Biochemist: The target is dihydropteroate synthase from Crossiella: MTPLRFGSADRDLPGDRALVLAVVDPDVAAVETALAEGADLLDLGVAGPDLIAEVRARHPRLVLAATPGDMYAQCEAGVDLLDGTGGDTEIPETAAQYGVGLIAPTAKAADWSQWLQVPAAGVLLDCPPGPDLLRRLDQPTAWPRLITLPDNGFGDEALALAALAAWRGVRVFRSREVPRVRQALEMAASIHGSRPPAAVLRALT

The starting design is a 74-residue minibinder: SNMTAKEIVDYFLGDNTKEQLEDQLESFKNFLEVLKRAFAKDDVSDSIKDDIQHFMDMSEKIIEEIKELIKEKQ

Backbone model:
């Protein structure tokens, strides 16, 4: 599995597993809880620059994502990924200008192709869950995928689809349900390693 | 790593209480049902169906191992 990198070279991400991007309330206690529960990266929502800077000071190596608010201030405070899923073209332009990574809607990949090729700090394609998710995962992509899991409604169904998506190469799972998602991903990886020989042979073809 | 169903259950769930294991059992039964529906879809490739089959087979074994662990917890 190719190691993922977002943000500056001194950020730290596990290279050998699917990653949990934890959606947290914008306060330091919520950050510490999510990390203790198994988050690999944090999504701070529309957090302002003061909170981003405080989290960065406490966690110099942590990858931080944010929903655009004052994007220049957020980038200057130490955000590593701007969430472009709202579709505003200013977002990929700002990410390219600041050398900040981008979460880009898969539906925008063609329209945004010039900016997706510029961010040295990394790109994640947001791949919304839905009834055709598994078919979409068969299609090749130039960038690693992210799936956002709902907080409710698709609890066990969403987790089962996340496990299959991880087997099919999805690298990042965004959720508020950090320990539950972490456990499901780790169990799915363990199940994958115990596949019968026929499944291994098909993987080679 | 190549873990058996028993090794997976012991490693991830061994310290769970009986109540937590009953919740996990229900969750795995739901996972298996979702996998069966995904397996029946006409628009998934044979490669994905093979992966789903492997996950269903192991999930069935895991369900049985969770039941055994519940018996041990009293």
């Amino acid at each position: 599995m190719t190691p993922l990198r977002f943000g500056s070279a001194d950020r730290d991400l596990p290279g050998d597993r699917a990653l949990v991007l934890a959606v947290v309330d914008p306060d330091v206690a919520a950050v510490e809880t999510a990390l203790a529960e198994g988050a690999d990266l944090l999504d701070l929502g529309v957090a302002g620059p003061d909170l981003i800077a405080e989290v960065r000071a406490r966690h110099p190596r942590l990858v931080l994502a944010a929903t655009p608010g004052d994007m220049y201030a957020q980038c200057e405070a130490g955000v590593d990924l701007l969430d472009g899923t709202g579709g505003d073209t200013e977002i990929p332009e700002t990410a390219a200008q600041y050398g900040v990574g981008l979460i880009a809607p898969t539906a925008k990949a063609a329209d945004w192709s010039q900016w997706l090729q510029v961010p040295a700090a990394g790109v994640l394609l947001d791949c919304p869950p839905g009834p055709d998710l598994l078919r979409r995962l068969d299609q090749p992509t130039a960038w690693p995928r992210l799936i956002t899991l709902p907080d409710n409604g698709f609890g066990d169904e969403a987790l089962a689809l996340a496990a299959l998506a991880a087997w099919r190469g999805v690298r990042v799972f965004r959720s508020r349900e950090v320990p539950r998602v972490r456990q499901a991903l780790e169990m799915a990886a363990s199940i994958h390693g115990s596949r019968p020989p026929a499944a291994v042979l098909r993987a080679l073809t | 790593s190549n873990m058996t169903a028993k090794e997976i259950v012991d490693y991830f769930l061994g310290d769970n209480t009986k109540e937590q294991l009953e919740d996990q059992l229900e969750s795995f039964k739901n996972f298996l049902e979702v996998l069966k529906r995904a397996f029946a879809k006409d628009d998934v490739s044979d490669s994905i169906k093979d992966d789903i089959q492997h996950f269903m087979d192991m999930s069935e074994k895991i369900i049985e191992e969770i039941k055994e662990l519940i018996k041990e917890k009293q």

How does it sit?

Structural biologist: Every structure and binding outcome here is a computed prediction, with nothing measured. Three binder helices meet a mostly helical target patch, whose residues all carry numbers above 130. In the first, Ile8 and Phe12 cover target Glu186, Met187, Ser190 and Ile191. The second runs along target Asp156, Ala160 and Leu164, and the third lies against Trp167, Arg168 and Ile191. This design is our first baseline.

Biochemist: What does the first step, Q24D/D51M, do?

Structural biologist: Predicted affinity decreases sharply. In the baseline, Gln24 grazes target Gln183, while Asp51 rests on Trp167 and forms a salt bridge with Arg168. Methionine cannot pair charges, which may matter, but the variant cannot be placed reliably, so its contacts are unknown.

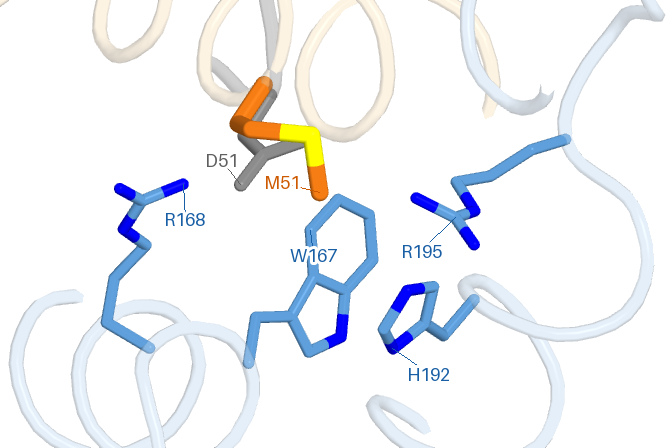
D51M on the baseline pose, with the old side chain gray, the new one orange, and target Trp167, Arg168, His192 and Arg195 blue. These views use one predicted model apiece and draw its polar contacts as dashes; only those that persist from model to model count as bonds in the text.

Biochemist: And D43F/F55L/I62R?

Structural biologist: It is inferior by the score, and sits differently. Position 43 leaves target Arg135 for Glu157, Leu55 trades Ala163 for Leu164, and Arg62 gives up packing against Ile191 to hydrogen-bond with Ser190's backbone. No single replacement can be blamed.

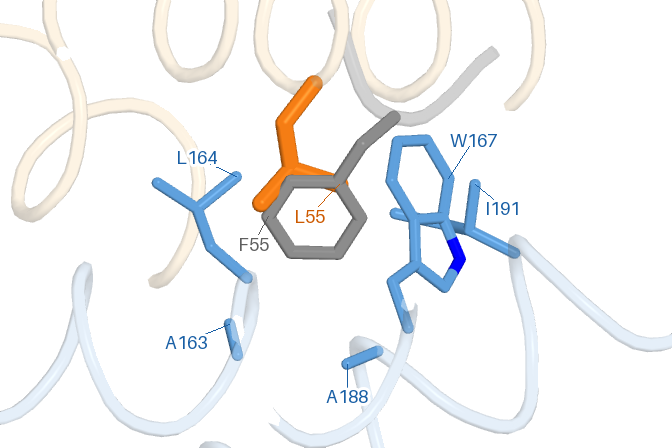
F55L beside target Ala163, Leu164, Trp167 and Ile191.

Biochemist: What about F12M/K41P?

Structural biologist: There is a large decrease in predicted affinity. Met12 keeps phenylalanine's partners, but Pro41 loses lysine's hydrogen bond to the target's Pro131 backbone, and Ser27 loses its bond to Asp156. Proline may also distort the binder's loop.

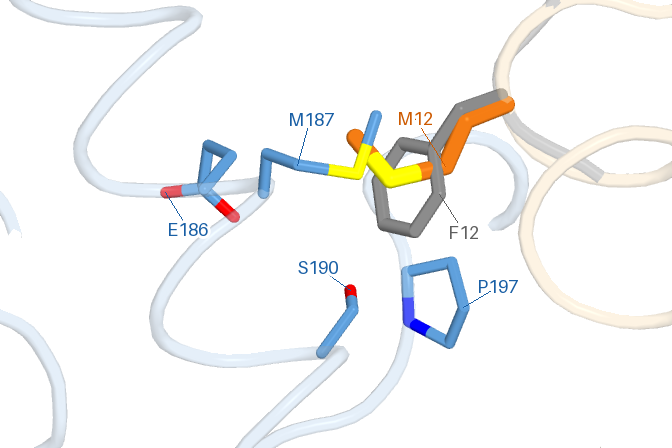
F12M overlaid in the new pose, near target Glu186 and Met187.

Biochemist: How does D43I fare?

Structural biologist: Predicted affinity is essentially unchanged, so the baseline stays. Although the pose differs, position 43 merely swaps a glancing contact with target Arg135 for one with Glu157.

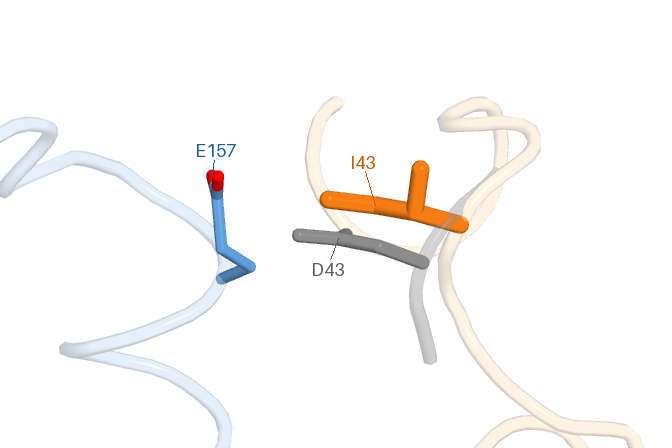
D43I overlaid in the new pose, near target Glu157.

Biochemist: And D51A/I52V?

Structural biologist: Predicted affinity decreases, and the pose changes. Val52 still meets target Leu164, but Ala51 only brushes Trp167 and Arg168. Losing the salt bridge is a plausible cause.

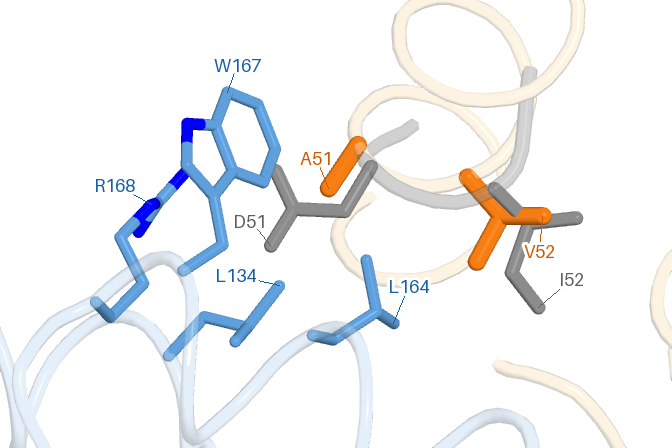
D51A/I52V overlaid in the new pose, with target Leu164, Trp167 and Arg168.

Biochemist: What happens with S45A/D50E/M58F?

Structural biologist: The result is far inferior by the score. Ala45 lacks the hydroxyl that bonded to target Asp138, and position 50 loses a faint contact with Arg202. Phe58 keeps Ile191 and adds Ser194, while Val44 leaves Leu134. A loosened binder loop could be responsible.

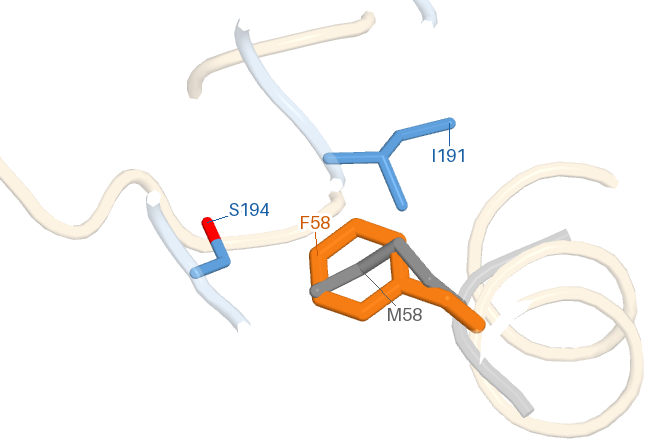
M58F beside target Ile191 and Ser194.

Biochemist: And I8L/F12W?

Structural biologist: That pair decreases predicted affinity. Leu8 keeps target Ile191 but loses Ser190, and Trp12 lies against Pro196 and Pro197 instead of Glu186 and Met187. The binder shifts, perhaps because the larger ring fits the old site poorly.

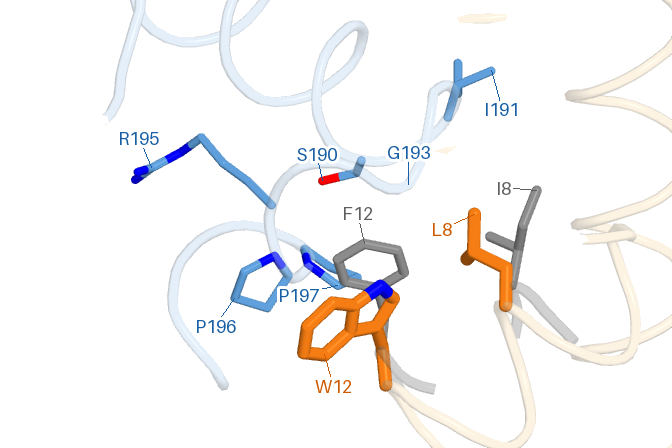
I8L/F12W overlaid in the new pose, with target Ser190, Ile191, Pro196 and Pro197.

Biochemist: What does F12L/S27E/I48L give?

Structural biologist: Predicted affinity decreases steeply. Leu12 moves to target Ser190, and Leu48 loses Asp138. Ser27's hydrogen bond to Asp156 gives way to glutamate resting on Gln183, possibly because the two acids repel.

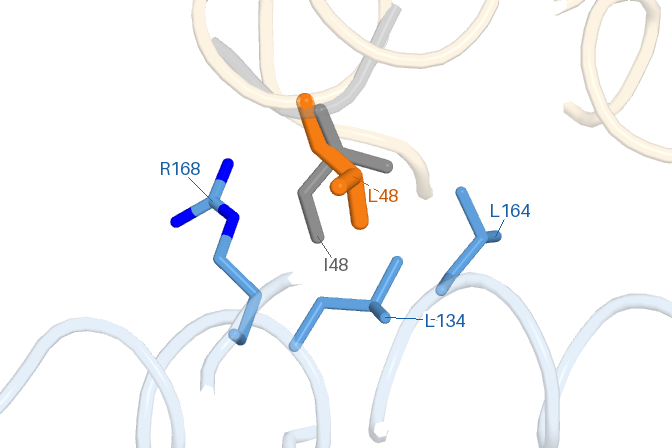
I48L overlaid in the new pose, with target Leu134, Leu164 and Arg168.

Biochemist: And L35W/K41R?

Structural biologist: Predicted affinity increases, making this the baseline. Where Leu35 touched target Leu164, Trp35 lies against Ala160 and hydrogen-bonds to its backbone. Arg41 preserves the Pro131 bond, though near the like charge of Arg135. Tryptophan's broad ring and NH donor may explain the gain, but the replacements come together.

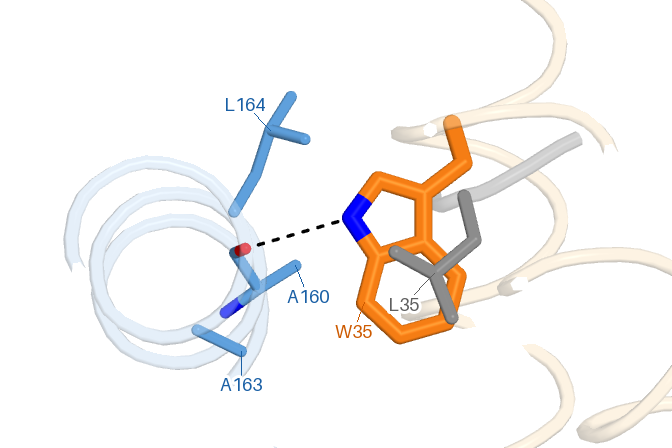
L35W beside target Ala160, Ala163 and Leu164.

Biochemist: What about E26L/D43G?

Structural biologist: By the score, it is inferior. Position 26 skims target Asp156 either way. In this baseline, however, Asp43 forms a salt bridge with Arg135, which glycine removes, and Val44 slips off Leu134. The aspartate may matter more now that it has a firm partner.

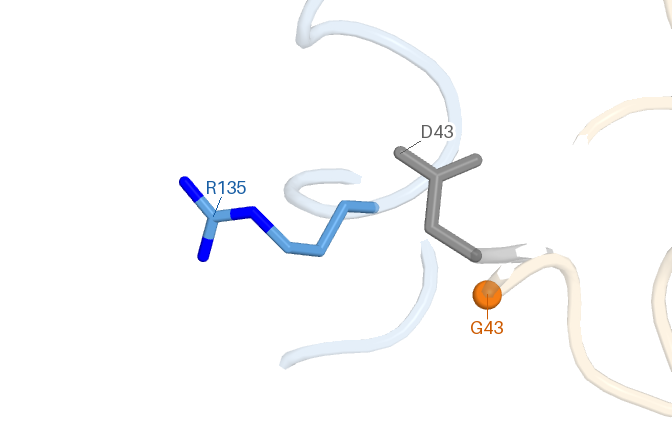
D43G beside target Arg135.

Biochemist: And W35Q/S47N?

Structural biologist: Predicted affinity decreases. Asn47 maintains the hydrogen bond to target Arg168, whereas Gln35 loses Ala160 and finds no lasting partner. That suggests the tryptophan matters, since even a new salt bridge from Arg37 to target Glu157 does not compensate.

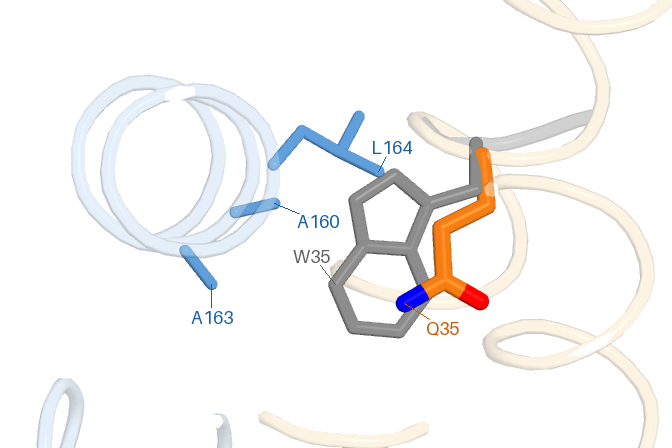
W35Q beside target Ala160, Ala163 and Leu164.

Biochemist: What does F55L do alone?

Structural biologist: It is superior by the score and joins the baseline. Leu55 keeps target Leu164 and Trp167 while releasing Ala163, Ala188 and Ile191, and Ile48 regains Leu134. The contacts do not clearly explain this, though leucine may fit more easily. Its earlier appearance involved two other replacements and a different baseline.

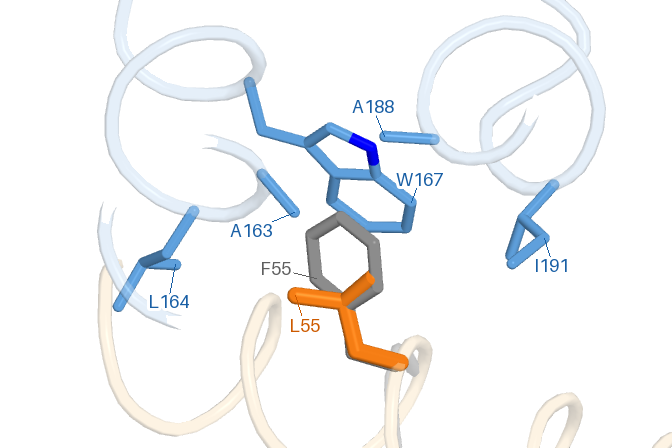
F55L among target Ala163, Leu164, Trp167, Ala188 and Ile191.

Biochemist: And N16D/F31R/A38M?

Structural biologist: Predicted affinity increases, and all three carry forward. Ala38 scarcely reached target Leu134, whereas Met38 packs against both Leu134 and Leu161, a plausible hydrophobic gain. Arg31 retains phenylalanine's contacts with Asp156, Leu159 and Ala160, and position 16 stays off the interface. Gln24 also gains a hydrogen bond to target Gln183. Individual contributions remain unresolved.

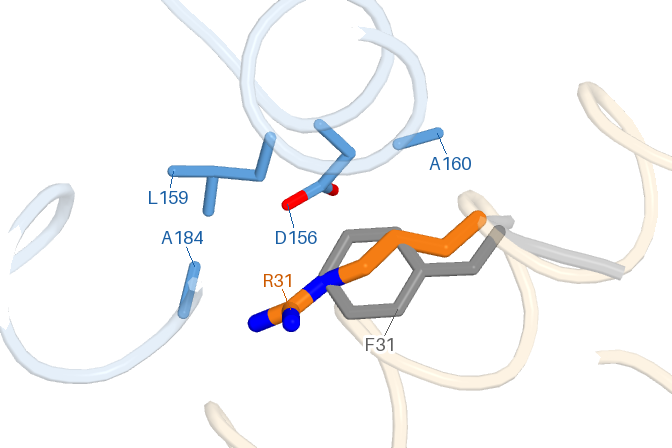
F31R beside target Asp156, Leu159 and Ala160.

Biochemist: How about S1N/S47D?

Structural biologist: The two designs are about level by the score, so the baseline stands. Position 1 still just brushes target Gly193. Asp47 loses serine's hydrogen bond to Arg168, apparently at little cost.

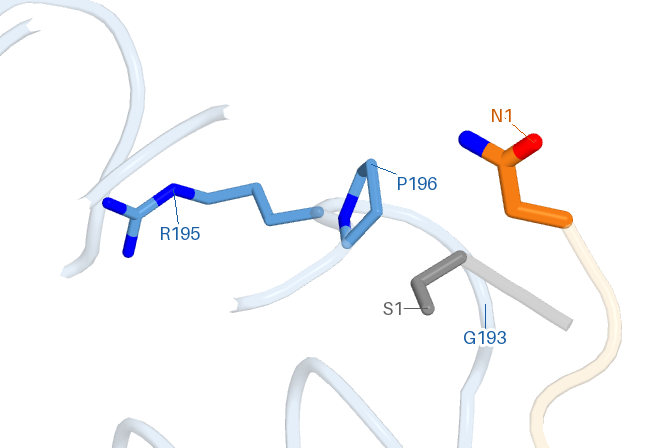
S1N near target Gly193, Arg195 and Pro196.

Biochemist: And S27K/M38Y/S45K?

Structural biologist: This step decreases predicted affinity. The lysines touch target Asp156 and Asp138 but lose the serines' hydrogen bonds, so opposite charge alone seems insufficient. Tyr38 keeps Leu134 while exchanging Leu161 for Leu164.

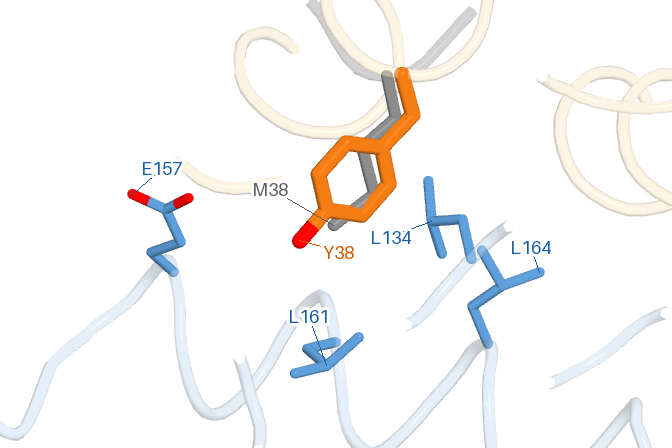
M38Y among target Leu134, Glu157, Leu161 and Leu164.

Biochemist: What does L13F/V44I/I48V do?

Structural biologist: Predicted affinity holds roughly steady, and the baseline is kept. Phe13 meets target Met187 more fully, Ile44 stays on Leu134, and Val48 loses Leu134. Small packing gains and losses may cancel.

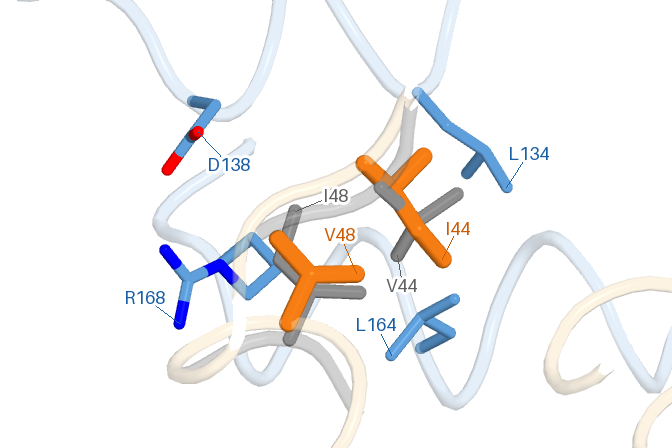
V44I/I48V near target Leu134, Asp138, Leu164 and Arg168.

Biochemist: Which design is best overall?

Structural biologist: The one carrying N16D/F31R/L35W/A38M/K41R/F55L, which is far superior to the start by the score and has a confidently predicted interface: SNMTAKEIVDYFLGDDTKEQLEDQLESFKNRLEVWKRMFARDDVSDSIKDDIQHLMDMSEKIIEEIKELIKEKQ

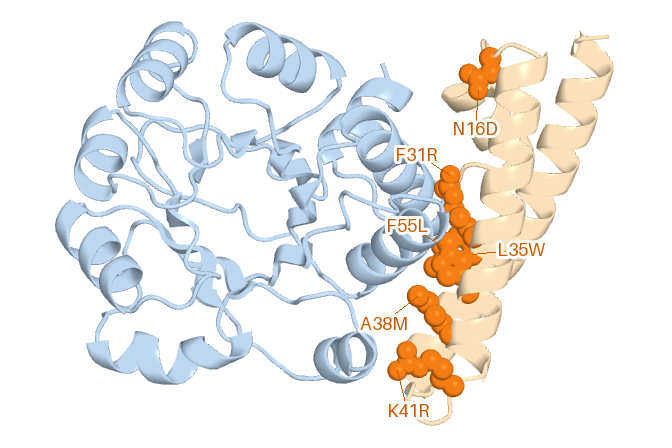
The final complex, with the target pale blue, the binder pale orange, and side chains that differ from the start as orange spheres.

Biochemist: So what does this target want from a binder?

Structural biologist: The predictions favor a hydrophobic face with carefully sized side chains: Ile8 and Phe12 over the target stretch from Glu186 to Ile191, Trp35 on Ala160, Met38 against Leu134 and Leu161, and Leu55 against Leu164 and Trp167. Around it they favor short hydrogen-bond donors at 27 and 45 for target Asp156 and Asp138, a long donor at 41 for Pro131, and aspartates at 43 and 51 for Arg135 and Arg168. They disfavor designs that remove Asp51, replace Phe12, put proline at 41 or place long charged residues at 27, though each of those warnings rests on combined replacements.